# Reading an interface: a nanobody against a VOC family protein

The target is a VOC family protein from Actinomycetes: MIGRVDEVVVDCQSPAALAEFWSSVLGGEPVHRSDAWSFIDPPGWTRLAFQRVPENKQGKNRLHIDVHVEDVPAASDAAEALGAVRIGKIHIDSVGTFQVLQDPEGNEWCVVRAATGG

The starting binder is a nanobody (VHH) of 119 residues: EVQLVESGGGVVQPGGSLRLSCAASGFTISYYLMSWVRQAPGKGPEWVSRIYVAYGKTYYADSVKGRFTISRDNSKNTLYLQMNSLRPEDTALYYCARWKGGKEVIPSSSQGTLVTVSS

Folding the sequences together gives this model.
């Protein structure tokens, strides 16, 4: 073991705006340190920071955040109202239910709920 | 203190135009998803338009698409709604709102701006 997670950093175009979006999803009051750096401290999780970079997103994310919710359709509607984009349909299988989404900058993530009763 | 001050309403004939303004203070509009909401006499609130200010992404209720345009001026911290081809059913008290913490919020001090469309 070399160390522990200190924070997760998301490279983005608009740190303050993306921090406000993820605060609406995960909680935590945003801190806007500069036009190039913002972060949130979601309840019960590591810091999520947003760093401005000059390049646009290329391709699909190689790191994907799964957000546990009690009601996947309702959470998907709420995320869309906040500016997220649905990708495909809600998926249901024996493991659980999920909806793939994109945040306002096109980063893929999911709202998920594990199957009740297995 | 967060404040949103709406203006630009008035009485106009069907087919006319108005431009509403929403001056924001106490926060930076470019950090937020902002919206226009209206309330017609005797009805509940109705969502009209939304803008993700930082990205310039705009959204419209079906009832206003092609007639209304939401915009902003970040240097004035101000949101706008250009309303064209106005109809009697557009008569309402119009408010702007900020989305914060997953909720559409209209400050308690907001008075809205009245738009009346009549012959």
């Amino acid at each position: 073991m070399i160390g522990r997670v200190d924070e997760v950093v998301v490279d983005c175009q608009s740190p303050a705006a993306l921090a406000e979006f993820w605060s609406s999803v995960l909680g935590g009051e945003p801190v806007h340190r500069s036009d190039a750096w913002s972060f949130i401290d979601p309840p019960g999780w590591t810091r999520l920071a947003f760093q401005r970079v000059p390049e646009n997103k290329q391709g699909k994310n190689r790191l994907h955040i799964d957000v546990h919710v009690e009601d996947v359709p309702a959470a998907s509607d709420a995320a869309e109202a906040l500016g997220a984009v649905r990708i495909g349909k809600i998926h249901i299988d024996s493991v659980g239910t999920f909806q793939v989404l994109q945040d306002p900058e096109g980063n893929e993530w999911c709202v998920v709920r594990a199957a009740t009763g297995g | 203190e967060v404040q949103l001050v709406e203006s630009g309403g008035g009485v106009v004939q069907p087919g006319g135009s108005l431009r509403l303004s929403c001056a924001a203070s106490g926060f930076t509009i470019s950090y937020y998803l902002m919206s226009w909401v209206r309330q017609a006499p005797g009805k509940g609130p109705e969502w009209v338009s939304r803008i993700y200010v930082a990205y310039g992404k705009t959204y419209y209720a079906d009832s206003v698409k092609g007639r209304f345009t939401i915009s902003r001026d970040n240097s004035k911290n101000t949101l706008y709604l250009q309303m064209n081809s106005l109809r009697p059913e557009d008569t309402a008290l119009y408010y702007c709102a900020r989305w914060k913490g997953g909720k559409e919020v209209i400050p308690s001090s907001s008075q809205g701006t009245l738009v009346t469309v009549s012959s």

Numbering runs sequentially along each chain and follows no antibody scheme. Every effect reported here rests on a structure prediction model's assessment of the interface, so structures and outcomes alike are computed, not measured.

The target site includes helical residues from A16 to S24 and at A81 and L82. Around them lie H32, on a strand, and loop residues such as S14, E29, G83, P104 and E105. It offers both nonpolar surface and acidic side chains.

The nanobody meets it with Y31, Y32 and L33 in its first binding loop (CDR1), Y52, Y55 and K57 in CDR2, and W99, K100 and G102 in CDR3. Each round mutates the parent, meaning the best design so far, and is judged against it.

## Round 1: G56D/G101L

Binder G56, in CDR2, has no lasting contact with the target, while G101, in CDR3, only grazes target S24. Do these mutations weaken predicted binding?

Result: Not weaker; predicted binding is stronger, in fact, and G56D/G101L becomes the parent. L101 packs against target S23, while D56 still has no steady partner. The added packing is a plausible cause, though this round cannot separate the two mutations.

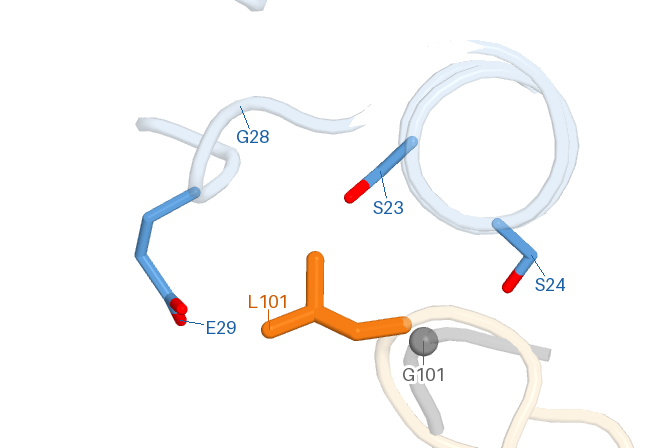
G101L near target S23, S24, G28 and E29, with the old side chain gray, the new one orange and target residues blue. In every panel, a dashed line is a polar contact in that particular model; the text follows the consensus of the predictions, so the two can differ.

## Round 2: L33I/K100R

Binder L33 rests against target L82, and binder K100 forms salt bridges with target E20 and E29. Could you say whether this pair of mutations is favourable?

Result: No, it is predicted to be highly unfavourable, and the parent stays. The variant has no reliable binding pose. Both mutations keep the chemical class and alter the shape, which suggests that shape matters at one or both positions.

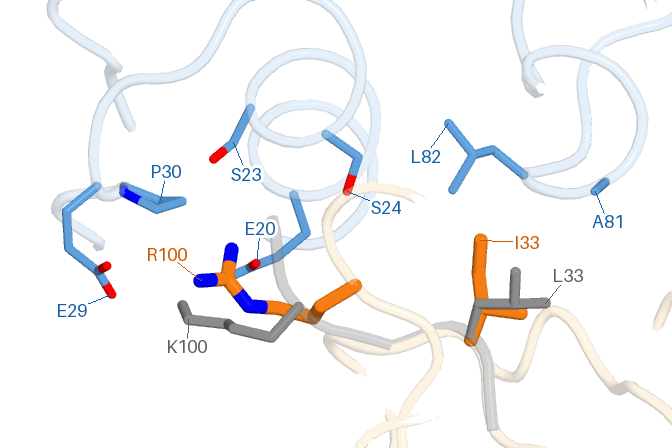
L33I/K100R laid onto the parent's pose, with target E20, E29, A81 and L82.

## Round 3: Y31G/Y55G

Binder Y31 lies against target A16 and H32. Binder Y55 packs against target S14, A17, P104 and E105, and hydrogen-bonds to E105. What is your verdict on glycine at both: tighter, looser or the same?

Result: Far looser, by prediction, and the binder cannot be placed with confidence. Removing both rings probably costs much of the buried surface, and glycine may also make the loops more mobile.

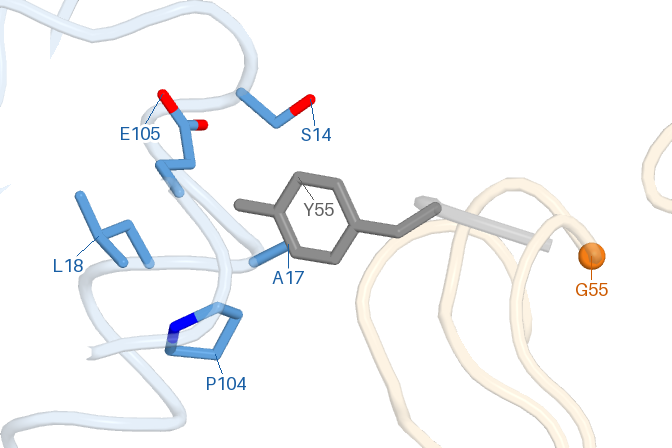
Y55G laid onto the parent's pose, with target S14, A17, P104 and E105.

## Round 4: Y31L

Leucine, nonpolar but not aromatic, replaces the binder tyrosine that touches target A16 and H32. Does Y31L improve predicted binding?

Result: No, predicted binding is much worse. No dependable pose emerges, so there are no new contacts to inspect. A branched side chain may be a poor substitute for a flat ring beside the target's histidine.

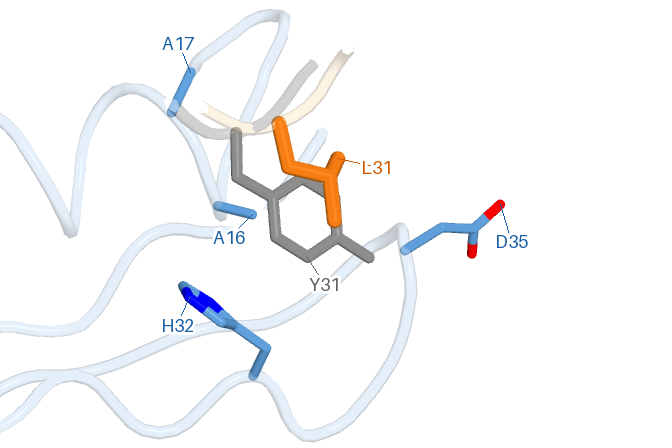
Y31L beside target A16, A17, H32 and D35.

## Round 5: L33I/L101N

Binder L33 contacts target L82, and binder L101 contacts target S23. Would isoleucine and asparagine in their places make a weaker binder?

Result: Yes, a far weaker one in the prediction, with its placement uncertain. A polar amide may pack less well than leucine at 101, but L33I is also present and could account for the loss.

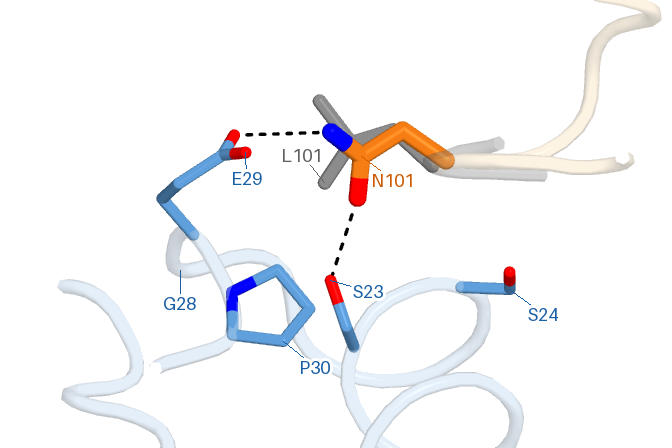
L101N beside target S23, S24, G28, E29 and P30.

## Round 6: Y31V

Valine, short and branched, replaces the binder ring that lies on target A16 and H32. Is that a favourable mutation?

Result: No, it is predicted to be unfavourable, though less so than Y31L. V31 touches target A16 and E20 but not H32, and binder L101 loses its packing against target S23. That distant change suggests that the whole nanobody settles a little differently.

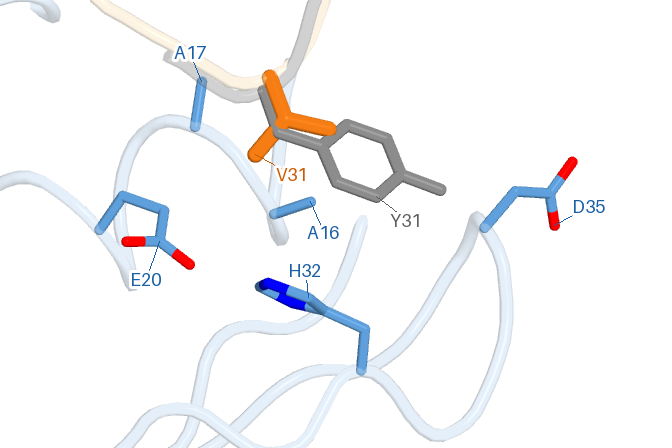
Y31V beside target A16, A17, E20 and H32.

## Round 7: G102L

Binder G102, in CDR3, hydrogen-bonds through its backbone to target S24. With leucine here, is predicted binding tighter, looser or the same?

Result: Much looser, with no trustworthy pose in the prediction. Glycine permits close approaches and backbone angles that other residues resist. A bulky side chain probably disrupts the arrangement that brings this backbone up to the serine.

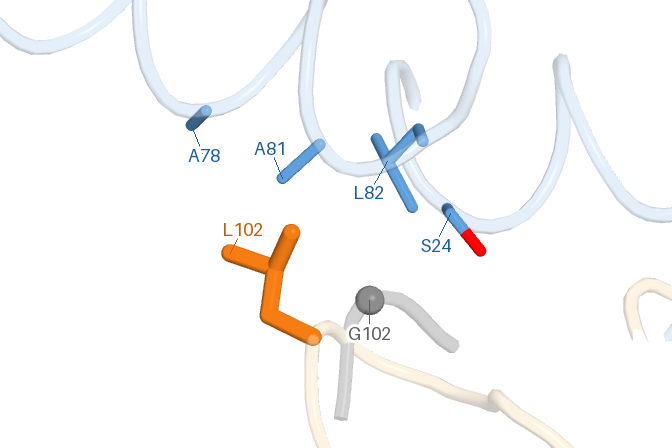
G102L beside target S24, A78, A81 and L82.

## Round 8: L101R

Binder L101 sits against target S23, and arginine brings a longer, positively charged side chain. Does the nanobody bind better with it?

Result: No, it is predicted to bind worse. R101 forms a salt bridge with target E29 in place of the packing on S23. Binder K100 already pairs with that glutamate, so another charge may add too little to repay the lost contact.

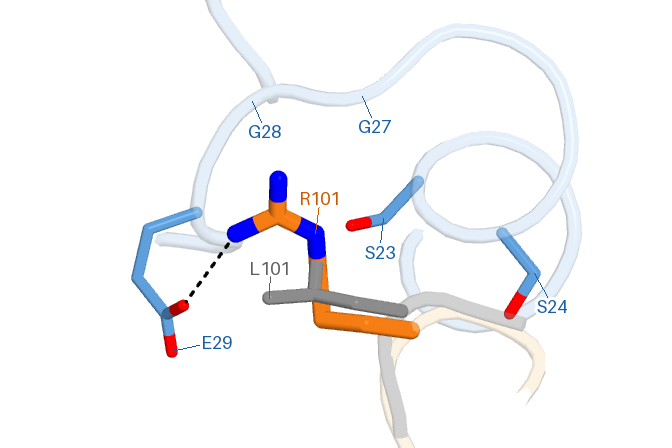
L101R beside target S23, S24, G28 and E29.

## Round 9: Y55L/L101K

Binder Y55 touches target S14, A17 and P104 and hydrogen-bonds to E105, while binder L101 touches target S23. Might leucine and lysine weaken binding?

Result: Yes, predicted binding is far weaker, and the pose is unresolved. Leucine has neither the ring nor the hydroxyl of Y55, and lysine puts a charge at 101, as arginine does. Either could contribute.

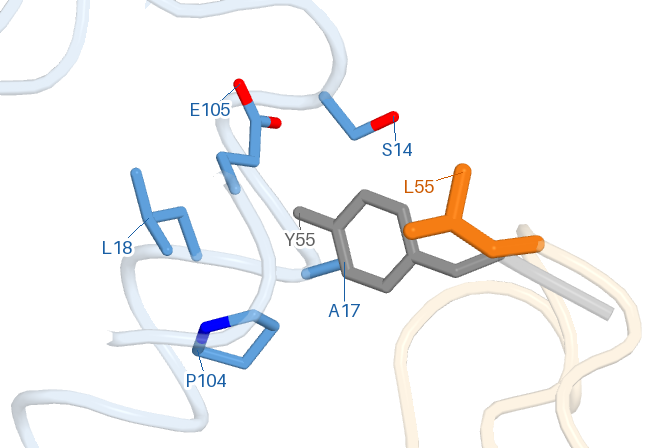
Y55L laid onto the parent's pose, with target S14, A17, P104 and E105.

## Round 10: L33I

The binder leucine against target L82 now changes to isoleucine on its own. Would you call this favourable?

Result: No, it is predicted to be strongly unfavourable, and no convincing pose remains. Isoleucine has the same atoms as leucine but branches nearer the backbone, which may spoil the fit or distort CDR1. This mutation alone could explain rounds 2 and 5, so the effects of K100R and L101N remain unknown.

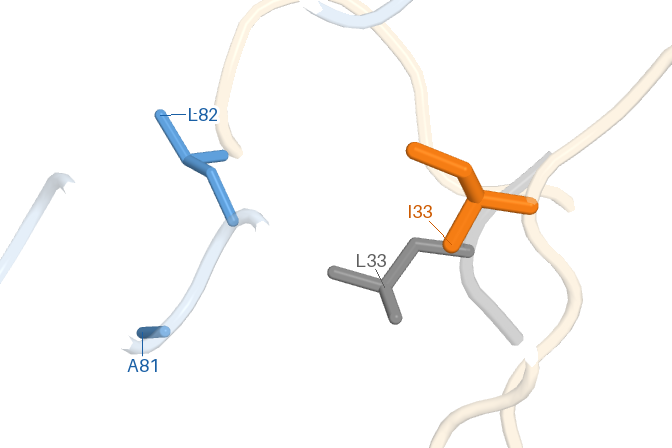
L33I beside target A81 and L82.

## Round 11: Y52R/Y55V

In the parent, binder Y52 lies against target F21, G83 and P104, next to where binder Y55 meets target S14, A17, P104 and E105. Your verdict on arginine and valine: tighter, looser or the same?

Result: Far looser in the prediction, which cannot settle on a pose. Arginine may bring charge into a largely nonpolar patch, and valine probably cannot reach across the surface that Y55 covers. Their separate costs are unknown.

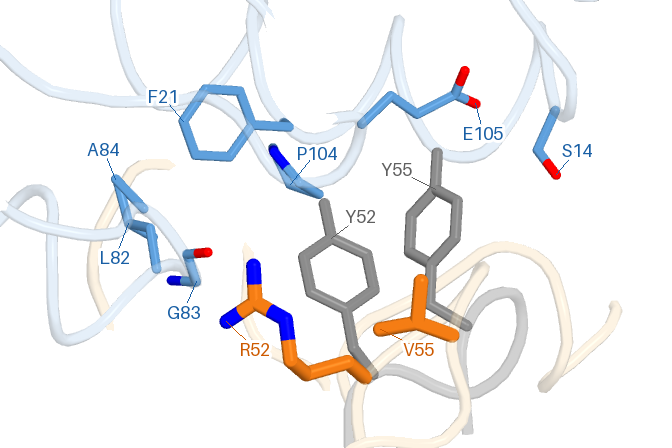
Y52R/Y55V laid onto the parent's pose, with target S14, F21, G83, P104 and E105.

## Round 12: Y31W

Tryptophan puts a larger ring system where binder Y31 meets target A16 and H32. Does binding improve?

Result: No, predicted binding stays about the same, and the parent keeps Y31. W31 packs against the same target residues. This suggests that an aromatic face matters here and that the tyrosine hydroxyl is dispensable.

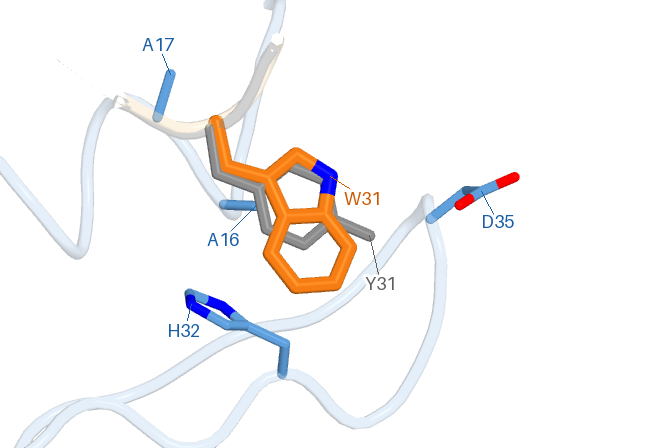
Y31W beside target A16, A17, H32 and D35.

## Round 13: S30E

Binder S30, in CDR1, only brushes target A17. Would a negatively charged glutamate here make a weaker binder?

Result: Yes, it is predicted to be weaker. E30 has the same marginal contact, so the contacts do not explain the loss. Longer-range repulsion from this acidic site is one possibility.

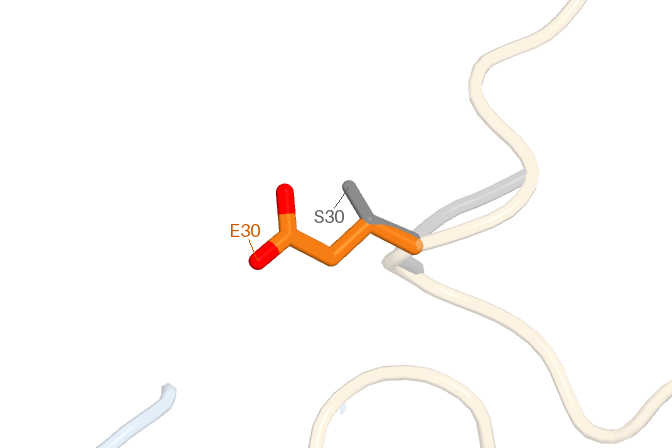
S30E, with no target residue close enough to be drawn.

## Round 14: Y31M

Methionine offers a flexible, nonpolar chain in place of the binder ring on target A16 and H32. Is this favourable for binding?

Result: No, the prediction is very unfavourable. M31 keeps the contact with target A16 but loses H32. Of the residues tried at 31, only the aromatic ones are seen to engage that histidine, which may be why they fare best.

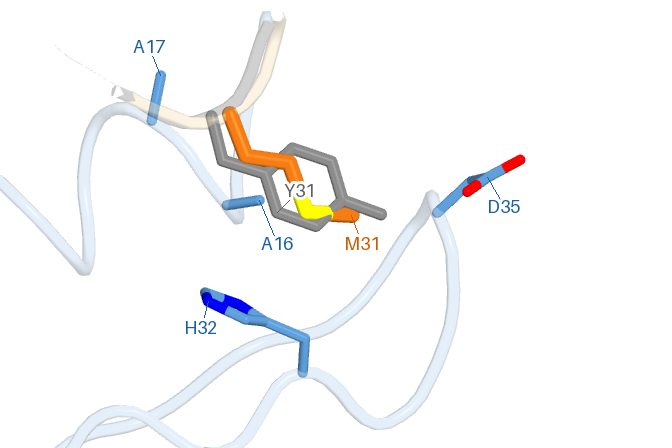
Y31M beside target A16, A17, H32 and D35.

## Round 15: L33I/D56G

Binder L33 packs against target L82. Binder D56, which has no stable target partner, returns to its original glycine. Tighter, looser or the same?

Result: Predicted binding is much looser, without a credible pose. Since L33I does this by itself, the round cannot tell us whether D56 contributes anything.

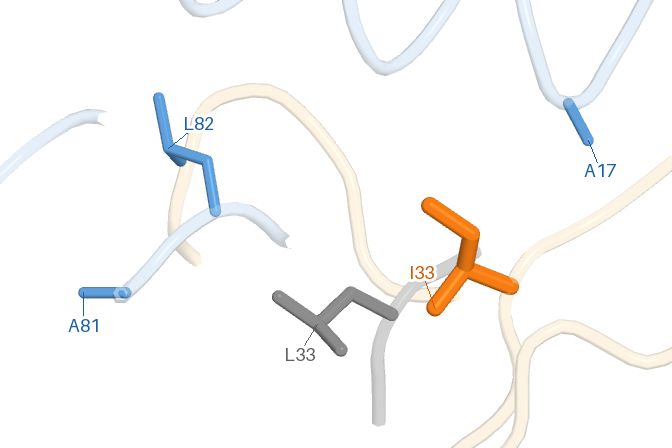
L33I beside target A17, A81 and L82.

## Round 16: Y52I

Binder Y52 contacts target F21, G83 and P104. Does the smaller, nonpolar isoleucine make the nanobody bind better?

Result: Yes, predicted binding goes up, and Y52I joins the parent. I52 packs only against target G83, so the contacts do not account for the gain. Perhaps the tyrosine hydroxyl is poorly accommodated here, since burying a polar group without a partner carries a cost.

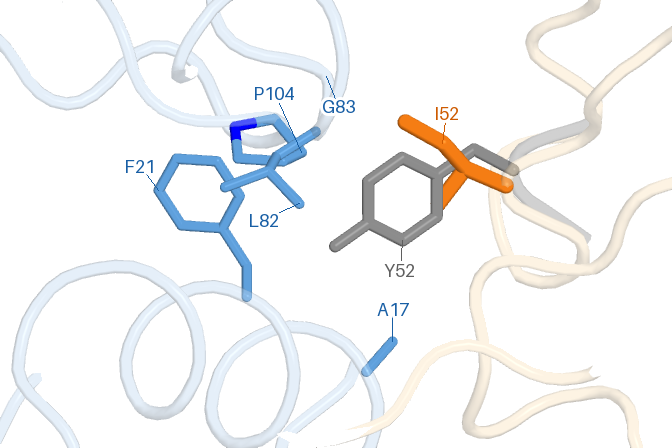
Y52I beside target A17, F21, L82, G83 and P104.

## Round 17: K57Y/Y59R

In this parent, binder K57 just skims target G83 and V85, and nearby binder Y59 lightly touches target G83. Does exchanging the places of ring and positive charge weaken binding?

Result: Yes, predicted binding is far weaker, and the nanobody has no assured position. Such faint contacts do not explain so large a loss. One or both residues may help through charge or by supporting CDR2.

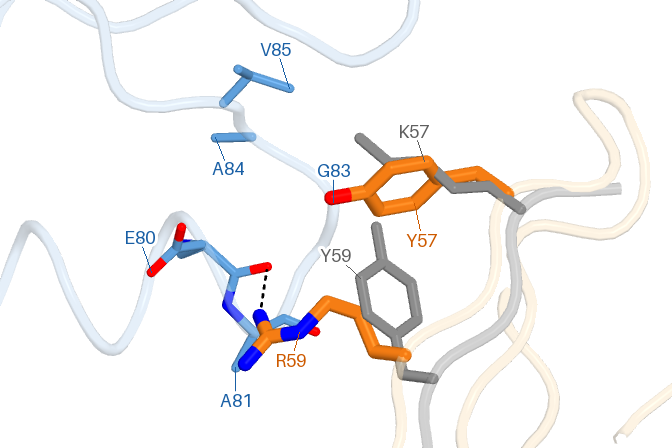
K57Y/Y59R beside target E80, A81, G83 and V85.

## Round 18: K57I

Binder K57, at the fringe of target G83 and V85, now changes alone, to an uncharged isoleucine. Could this be favourable?

Result: No, it is predicted to be markedly unfavourable. I57 makes no persistent target contact, and binder Y32 loses its hydrogen bond to target E20. The lysine may complement the acidic site or help orient the binder; in the starting design it hydrogen-bonds to the backbone of target P104.

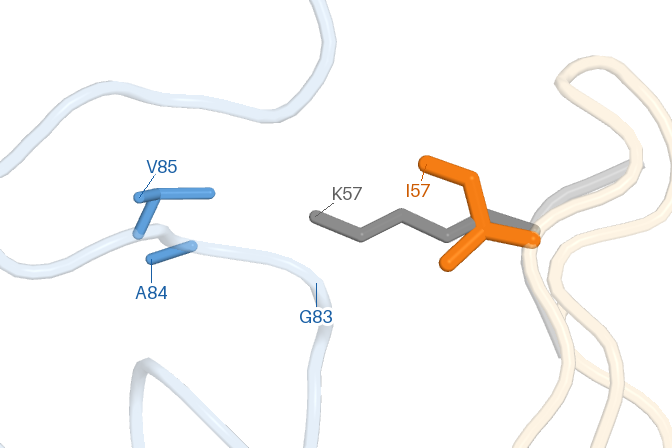
K57I beside target G83, A84 and V85.

## Round 19: I52W

Binder I52 rests on target G83. What is your verdict on the much larger tryptophan: tighter, looser or the same?

Result: Tighter, by prediction, and I52W is carried forward. W52 packs against target A17, E20, F21 and P104 and hydrogen-bonds to the backbone of target L82. Binder Y59 also gains packing against target G83. Unlike tyrosine or isoleucine, tryptophan appears both to fill this space and to find a partner for a polar group.

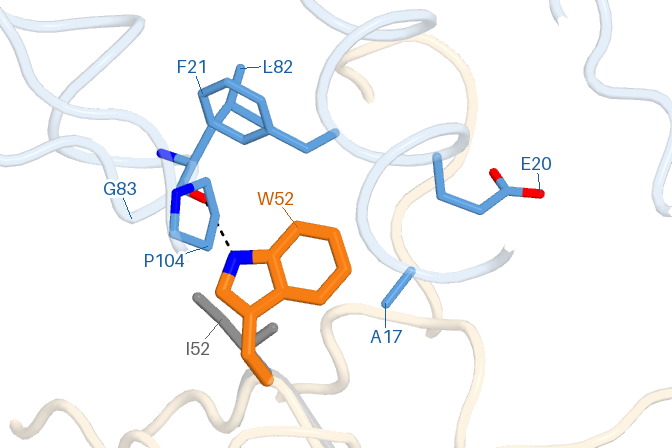
I52W beside target A17, E20, F21, L82, G83 and P104.

## The design with Y52W/G56D/G101L

The best design overall comes from round 19: EVQLVESGGGVVQPGGSLRLSCAASGFTISYYLMSWVRQAPGKGPEWVSRIWVAYDKTYYADSVKGRFTISRDNSKNTLYLQMNSLRPEDTALYYCARWKLGKEVIPSSSQGTLVTVSS

It is predicted to bind far better than the starting nanobody, and its interface is modelled with confidence.

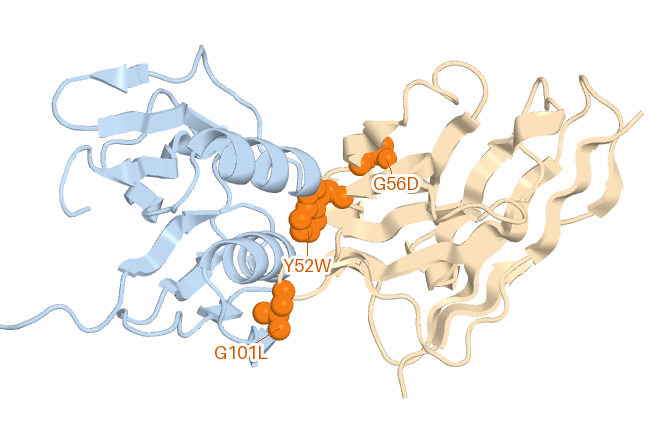
The whole final complex, with the target pale blue, the binder pale orange and the side chains of Y52W/G56D/G101L as orange spheres.

## What this target wants from a binder

The predictions favour aromatic side chains around the target helix that carries A16, A17 and F21. Binder position 31 does best with tyrosine or tryptophan against target A16 and H32. Position 52 prefers tryptophan to isoleucine, and isoleucine to tyrosine, so size alone is a poor guide. Y55 is worth keeping for its packing and its hydrogen bond to target E105, although it is only ever changed alongside another residue.

Against target L82, the predictions favour leucine at binder position 33, with the untested W99 sharing that contact. In CDR3 they favour glycine at 102, whose backbone meets target S24, and leucine over arginine at 101, against target S23. The best design also keeps binder K100, paired with target E20 and E29, and binder K57, which again reaches the backbone of target P104. D56 is carried along with no demonstrated role.

The predictions argue against aliphatic side chains at binder position 31, isoleucine at 33 or 57, leucine at 102 and glutamate at 30. At this site, a conservative mutation can be costly, and a new salt bridge does not guarantee better predicted binding.